Side-chain changes in a minibinder against CheW

The target is CheW from Euryarchaeota, a coupling protein in chemotaxis signalling. The site combines hydrophobic side chains, largely from strands and a helix, with several charged and polar residues.

Target sequence: MTENDTQVIEFELNDKRYCVDLNYVAEIVDKGDLTQIPNTPSHIEGVMDLRGETTTIINPKIVFDLQNNTDGKRIIVFEGANQDSDDNIGWIVDEVHQVRQITEQEVDDPIKTENVKGVIKEDGDFVIWVEPPEVHSNQK

Starting binder, 72 residues: NSEESAADIAIKVLKLAKERYEEAKAKNGGKLGISEKTLQPSVIKILHALADKDISAEEAYKKLDKILDKLN

The two are predicted to dock like this:
Amino acid sequence: MTENDTQVIEFELNDKRYCVDLNYVAEIVDKGDLTQIPNTPSHIEGVMDLRGETTTIINPKIVFDLQNNTDGKRIIVFEGANQDSDDNIGWIVDEVHQVRQITEQEVDDPIKTENVKGVIKEDGDFVIWVEPPEVHSNQK
Amino acid sequence: NSEESAADIAIKVLKLAKERYEEAKAKNGGKLGISEKTLQPSVIKILHALADKDISAEEAYKKLDKILDKLN
């Protein structure tokens, strides 16, 4: 019986399977109207209003240097950015799938500049396990 | 002959990337320049190619070696 396994939510970028720890996620919403912010880095898609709070939307396809050939449909809003910064942070992604538990992990510590924690075996394929950069902490 | 799954190869790619990054960082006094910014996207591209079955294990390791040579 394995109960204290990590819960993740699976999503897609360019038909590739990714996941992120559920405990980083505040909510999942459909893409709304984005307001462009002039003079921001290219990975900033814009901002979206969620119940009177501004959420900065990052495009992980740009962060990971992927082809940006489809419009994202869903927003993953992350926990924790609100306490030490002005805005929530979210990722725009192609699809979001169900929460699931994982029991095995293959990566110890991430590379200093890496969002990739490892890969998770799944049904003869794998899911790329990532974490958002600096969304939730002032860890030093 | 045992066949490594794409996941097993991907795990080895990540472990080698981490190991070589830490080795290069230690060799350069704890700092690496702009080559850190290319490591993550390059490793992800290898993972995508493995997921698509476009490259073999040997090709994945060769691509990784080329990336890691740029850290030094």

Binder helix 1 lies against target V119, K121 and F126, while helix 2 spans target F64, N115, V116, F126, I128 and K16. All structures and binding outcomes described here are predicted, not measured. Each mutant is built on and compared with the baseline, the best design up to that point.

S42I changes a helix 2 serine that has no steady target contact. Predicted binding is reduced. The isoleucine makes no steady contact either, and although binder K37 now meets target E114 and binder Q40 meets target T113, the contacts do not explain the loss.

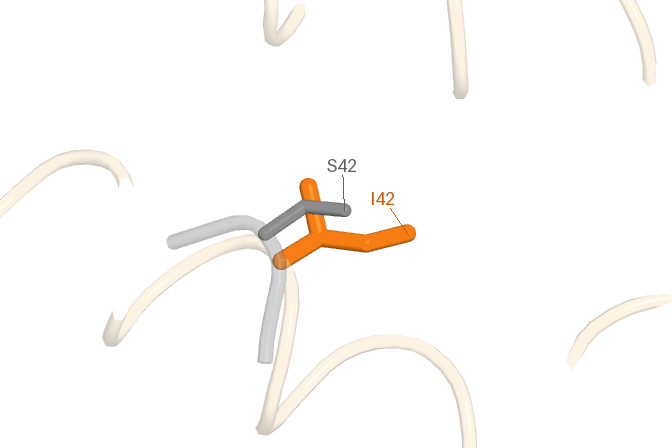
S42I, with the old side chain gray and the new one orange; target residues, blue in close-ups, are too distant to appear here. These views use one predicted model apiece and draw its polar contacts as dashes; the text goes by what most predictions agree on, which may be fewer bonds.

A51Y replaces a helix 2 alanine resting against target K16 and F126. The modelled interaction gets weaker. Tyrosine touches the same residues, so its ring probably adds bulk without finding a new partner.

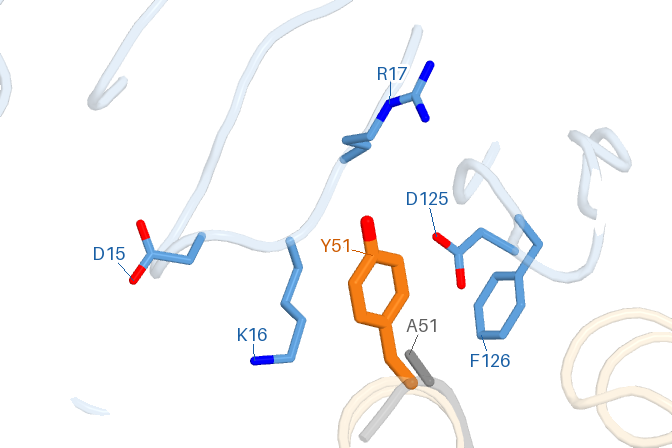
A51Y beside target D15, K16, R17, D125 and F126.

K15R alters a helix 1 lysine that grazes target E106. Predicted binding is improved, and this mutant becomes the baseline. The arginine brushes target D109 instead. Its broader charged group may suit this acidic stretch, though so light a contact is thin evidence.

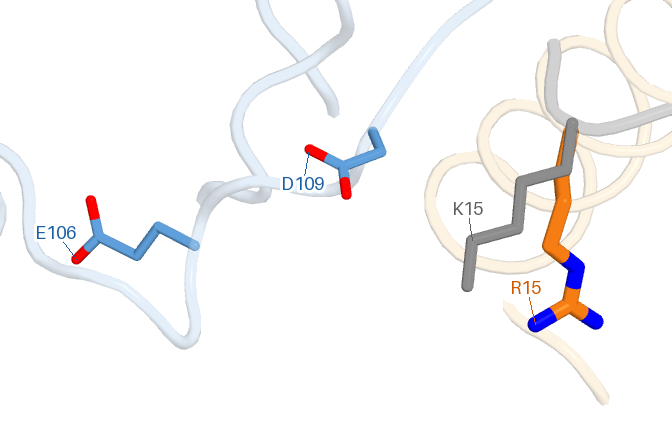
K15R near target E106 and D109.

S2P+I67V changes residues in the binder's N-terminal loop and helix 3, neither in lasting contact with CheW. The mutant is more likely to bind, by the model, and both changes are kept. The new residues also stay off the interface. An effect on the binder's own fold is possible, but neither change can be credited alone.

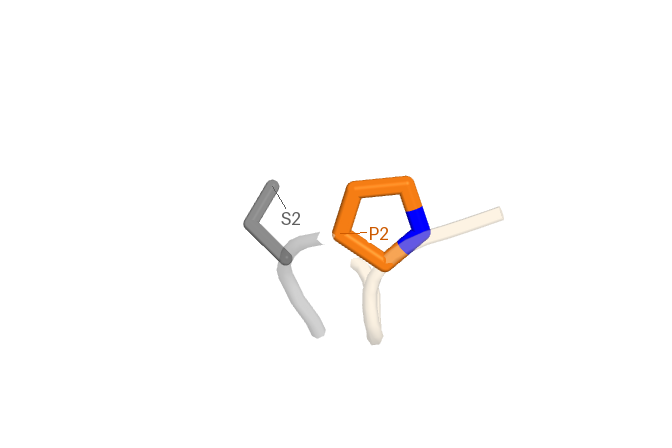
S2P, with no target residue near enough to draw.

I11V+K18Q acts on helix 1, where I11 sits against target E106, V119 and K121, and K18 skims target D109, P110 and I111. Predicted binding is weaker. Glutamine retains the light contacts, whereas valine keeps only target E106. Lost packing by the shorter side chain is a plausible cause, although removal of the lysine's charge may contribute.

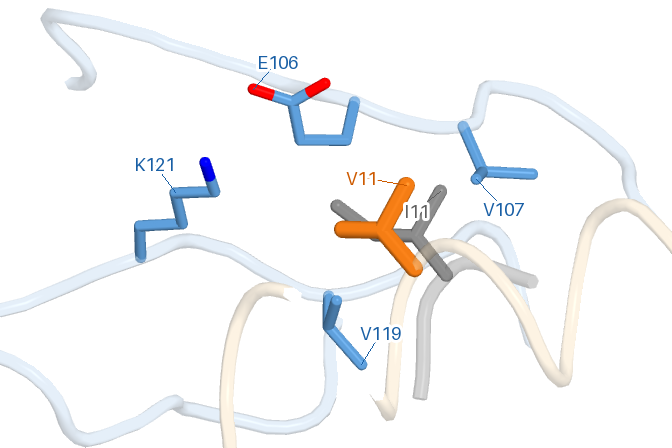
I11V with target E106, V107, V119 and K121.

L47F substitutes a helix 2 leucine that lies on target F126 and I128. Predicted binding is greatly reduced. Phenylalanine also reaches target V119, and binder K18 settles against target P110, but binder Q40 loses its packing and hydrogen bond with target V116, and binder P41 leaves target D65. The larger ring may shift the helix enough to disturb these contacts.

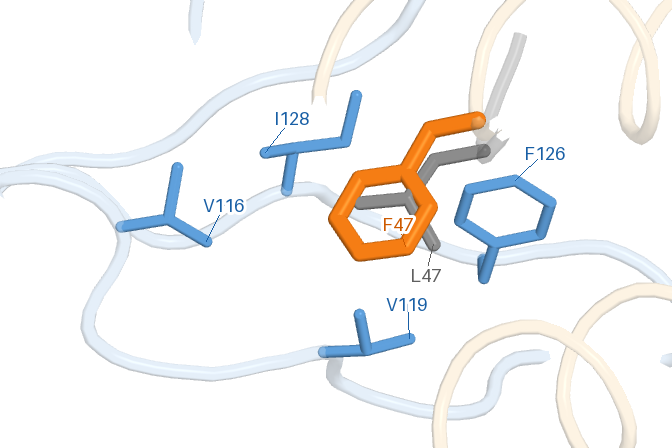
L47F among target V116, V119, F126 and I128.

A10L changes a helix 1 alanine facing target V119 and F126. The mutant is far less likely to bind, by the model. No reliable bound arrangement emerges, which suggests that the helix approaches too closely here to fit a leucine.

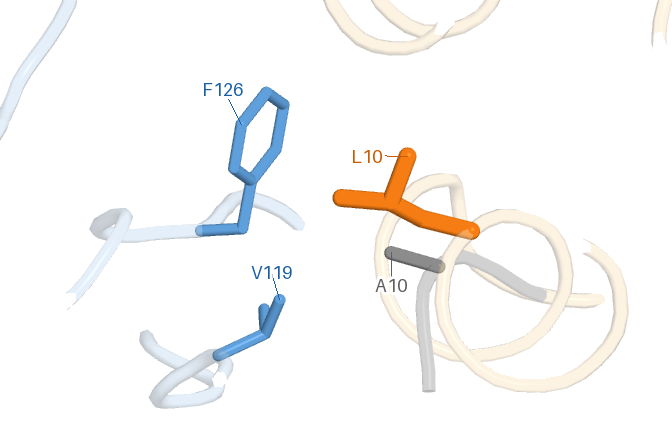
A10L with target V119 and F126.

K18L+L47D replaces the lysine at the edge of target D109, P110 and I111 and the leucine on target F126 and I128. The modelled interaction gets much weaker, and the binder cannot be placed with confidence. Burying a carboxylate against hydrophobic side chains is probably costly, though the two changes are not separated.

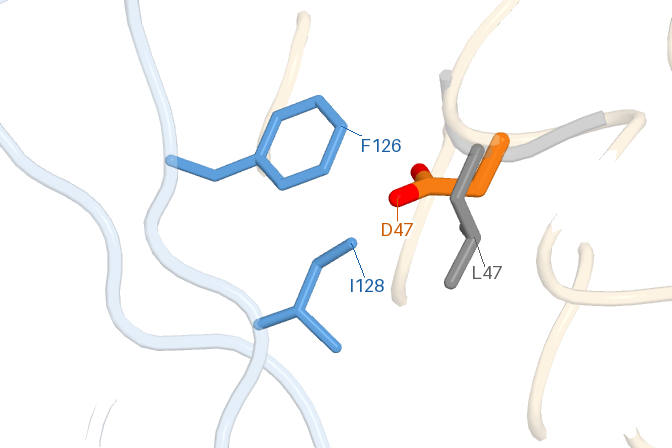
L47D, superimposed on the baseline pose, with target F126 and I128.

D52E lengthens a helix 2 aspartate that forms a salt bridge with target K16. Predicted binding is essentially unchanged, and the baseline keeps D52. Glutamate touches that lysine without the bridge. Binder Q40 also loses its packing with target F64 and a hydrogen bond to target N115, and binder P41 parts from target D65, so these particular contacts appear to have some leeway.

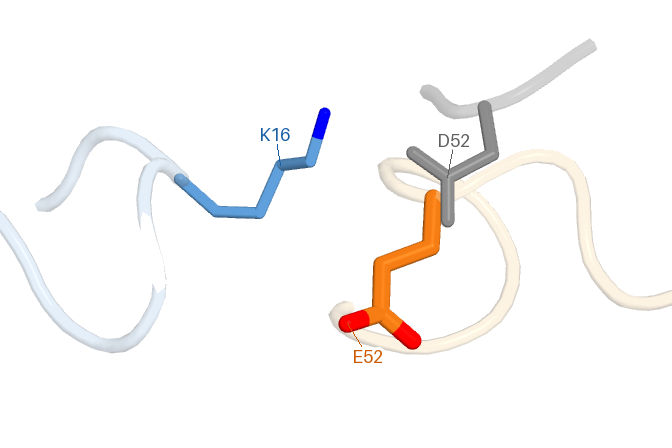
D52E next to target K16.

L50G removes a helix 2 side chain that leans on target F126. Predicted binding is far weaker, with no dependable model of the complex. Glycine probably both uncovers the aromatic ring and loosens the helix.

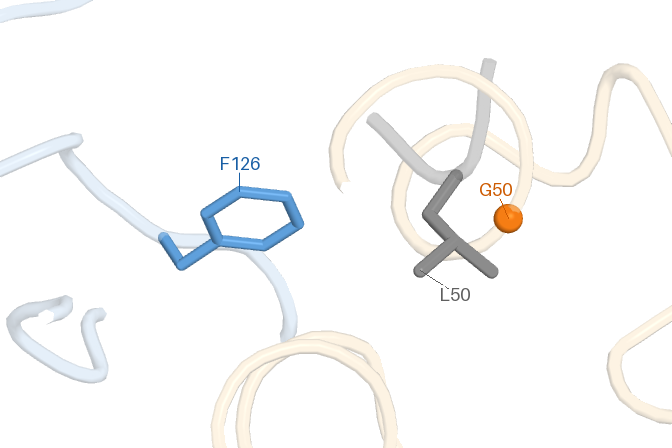
L50G, overlaid on the baseline pose, with target F126.

L47T puts threonine in place of the leucine covering target F126 and I128. Predicted binding is sharply reduced, and the binder's position becomes uncertain. Threonine is shorter, more polar and less suited to a helix. Together with L47F, this suggests that the position needs leucine's shape as well as its hydrophobicity.

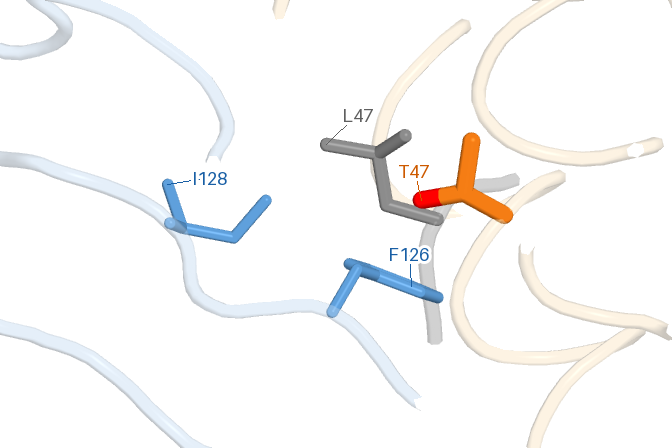
L47T facing target F126 and I128.

Q40Y changes a helix 2 glutamine that touches target F64 and hydrogen-bonds with target E114, N115 and V116, partly through their backbone. The modelled interaction gets weaker. Tyrosine retains only packing against target V116, while binder A6 loses target F126 and binder P41 loses target D65. The ring apparently cannot replace an amide that both donates and accepts hydrogen bonds.

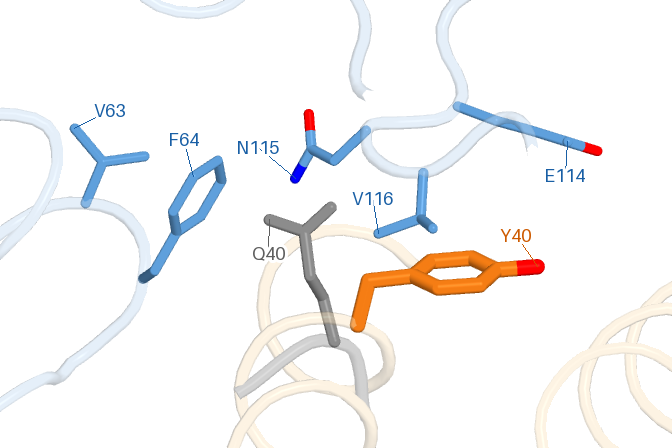
Q40Y with target V63, F64, E114, N115 and V116.

A7L enlarges a helix 1 alanine set against target K121 and F126. By the model, this mutant is much less likely to bind. It yields no trustworthy complex, probably because, as at binder position 10, there is room only for a small side chain.

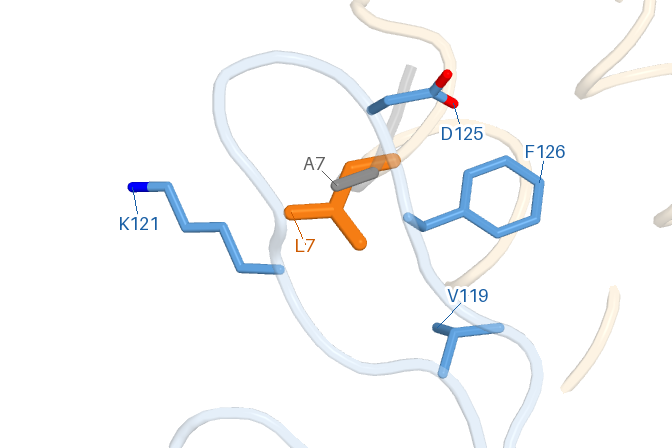
A7L beside target V119, K121, D125 and F126.

D8N neutralizes the helix 1 aspartate that makes a salt bridge with target K121. Predicted binding is reduced. Asparagine still hydrogen-bonds to the lysine, and binder K18 gains a hydrogen bond to the backbone of target D109, so the negative charge itself seems to matter.

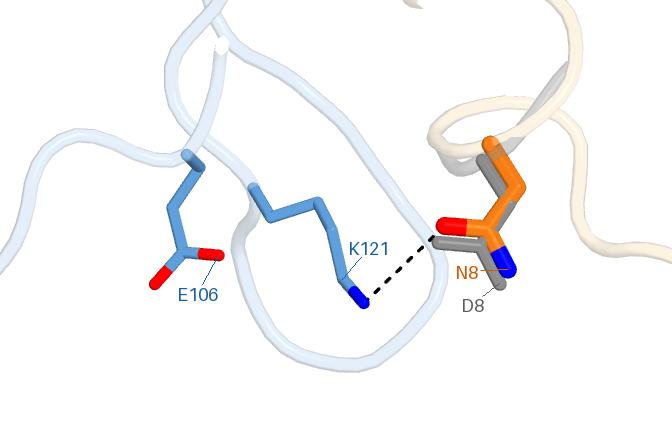
D8N near target E106 and K121.

Q40A+P41I replaces the glutamine bonded to the target's E114–V116 loop and the adjacent proline, which rests on target F64 and D65. Predicted binding is weaker. Alanine only grazes target T113 and N115, isoleucine keeps target F64 alone, and binder D52 adds packing against target K16. The missing hydrogen bonds are a likely cause, but the proline change may share in the effect.

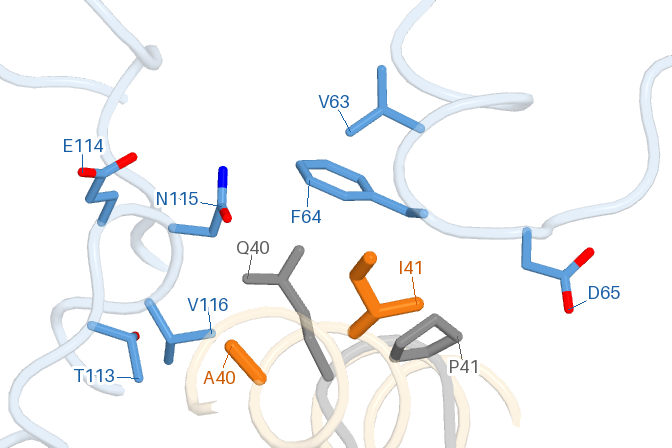
Q40A+P41I with target V63 to D65 and T113 to V116.

K18R+L50H changes the lysine lightly touching target D109, P110 and I111 and the leucine beside target F126. Predicted binding is greatly reduced, and no convincing placement is found. A polar histidine may cover the ring poorly, consistent with L50G, although a contribution from K18R cannot be excluded.

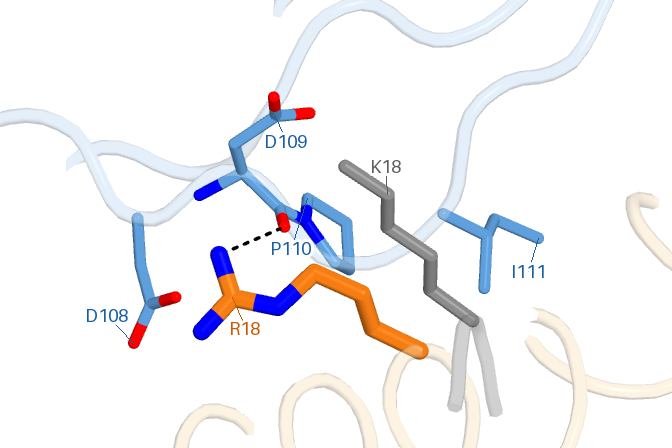
K18R alongside target D108, D109, P110 and I111.

A17R replaces a helix 1 alanine that just reaches target I111. The modelled interaction gets stronger, and the change joins the baseline. Arginine lies against that isoleucine, forms a salt bridge with target E114 and hydrogen-bonds to the backbone of target V116. Binder K18 also gains a salt bridge with target D109 and hydrogen bonds to the backbone of target D109 and P110. Arginine's long stem and charged tip probably suit a loop that offers both hydrophobic and acidic partners.

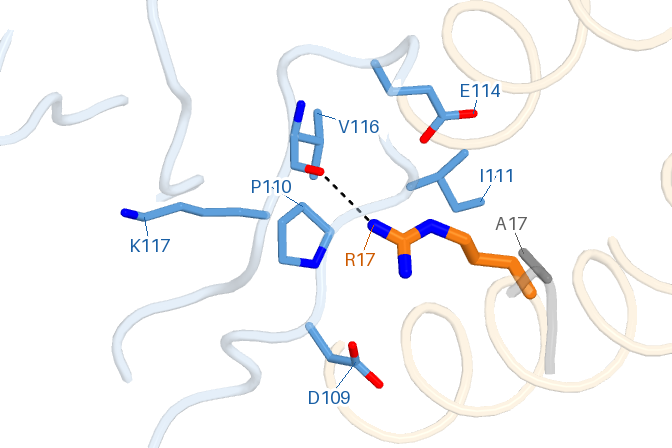
A17R with target D109, P110, I111, E114, V116 and K117.

L47G+H48R alters neighbours in helix 2: the leucine on target F126 and I128, and a histidine that contacts target K16, Y18 and L66, hydrogen-bonding to the tyrosine. Predicted binding is much weaker, and the bound arrangement is unresolved. Losing the leucine could account for this, given the other mutants there, so the effect of H48R remains unknown.

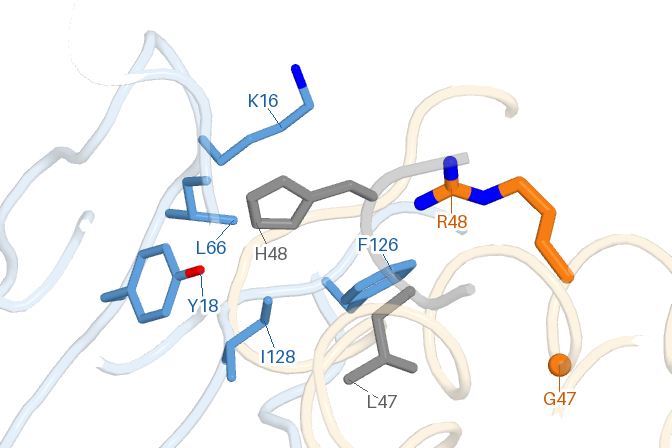
L47G+H48R, placed on the baseline pose, with target K16, Y18, L66, F126 and I128.

Q40K exchanges the glutamine that contacts target F64 and bonds to the target's E114–V116 loop. The modelled interaction gets far weaker. Lysine only brushes target N115. Binder A10 gains contact with target V119, but binder R17 loses its salt bridge with target E114, and binder K18 loses its hydrogen bonds to the target backbone. Like tyrosine and alanine, lysine seems unable to reproduce the amide's bonding, and here the disturbance extends to helix 1.

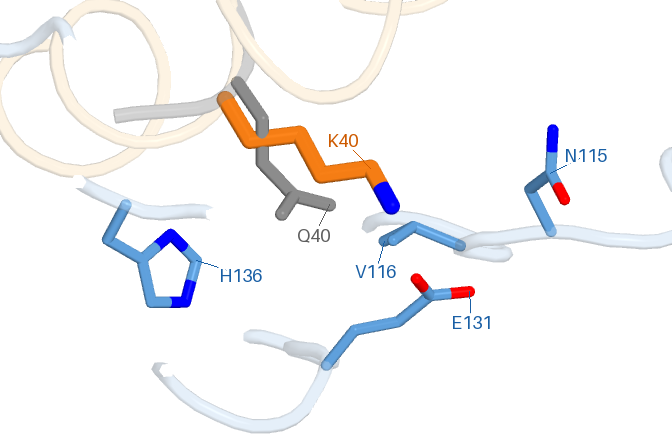
Q40K, with the baseline binder overlaid on the mutant's pose, near target N115, V116, E131 and H136.

The best design is S2P+K15R+A17R+I67V. Its predicted binding is much stronger than that of the starting binder, and its interface is modelled with confidence.

Final sequence: NPEESAADIAIKVLRLRKERYEEAKAKNGGKLGISEKTLQPSVIKILHALADKDISAEEAYKKLDKVLDKLN

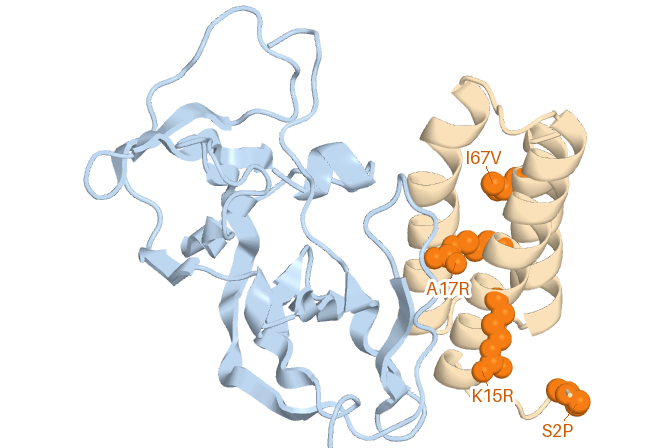
The final complex, with the target pale blue, the binder pale orange and the side chains that differ from the start as orange spheres.

The predictions favor a closely fitted hydrophobic core around target F126, V119 and I128. On the binder, this means alanine at 7, 10 and 51, leucine at 47 and 50, and probably isoleucine at 11. Around that core they favor binder Q40 for hydrogen bonds to the target's E114–V116 loop, a negative charge at binder position 8 opposite target K121, and binder R17 reaching target I111, E114 and V116. K15R and the S2P+I67V pair are also favored, for reasons the contacts leave unclear, while binder position 52 accepts either acidic residue. The changes to avoid, by the model, are bulky replacements for those three alanines, smaller or polar residues at 47 and 50, phenylalanine at 47, and loss of the amide at 40 or the charge at 8.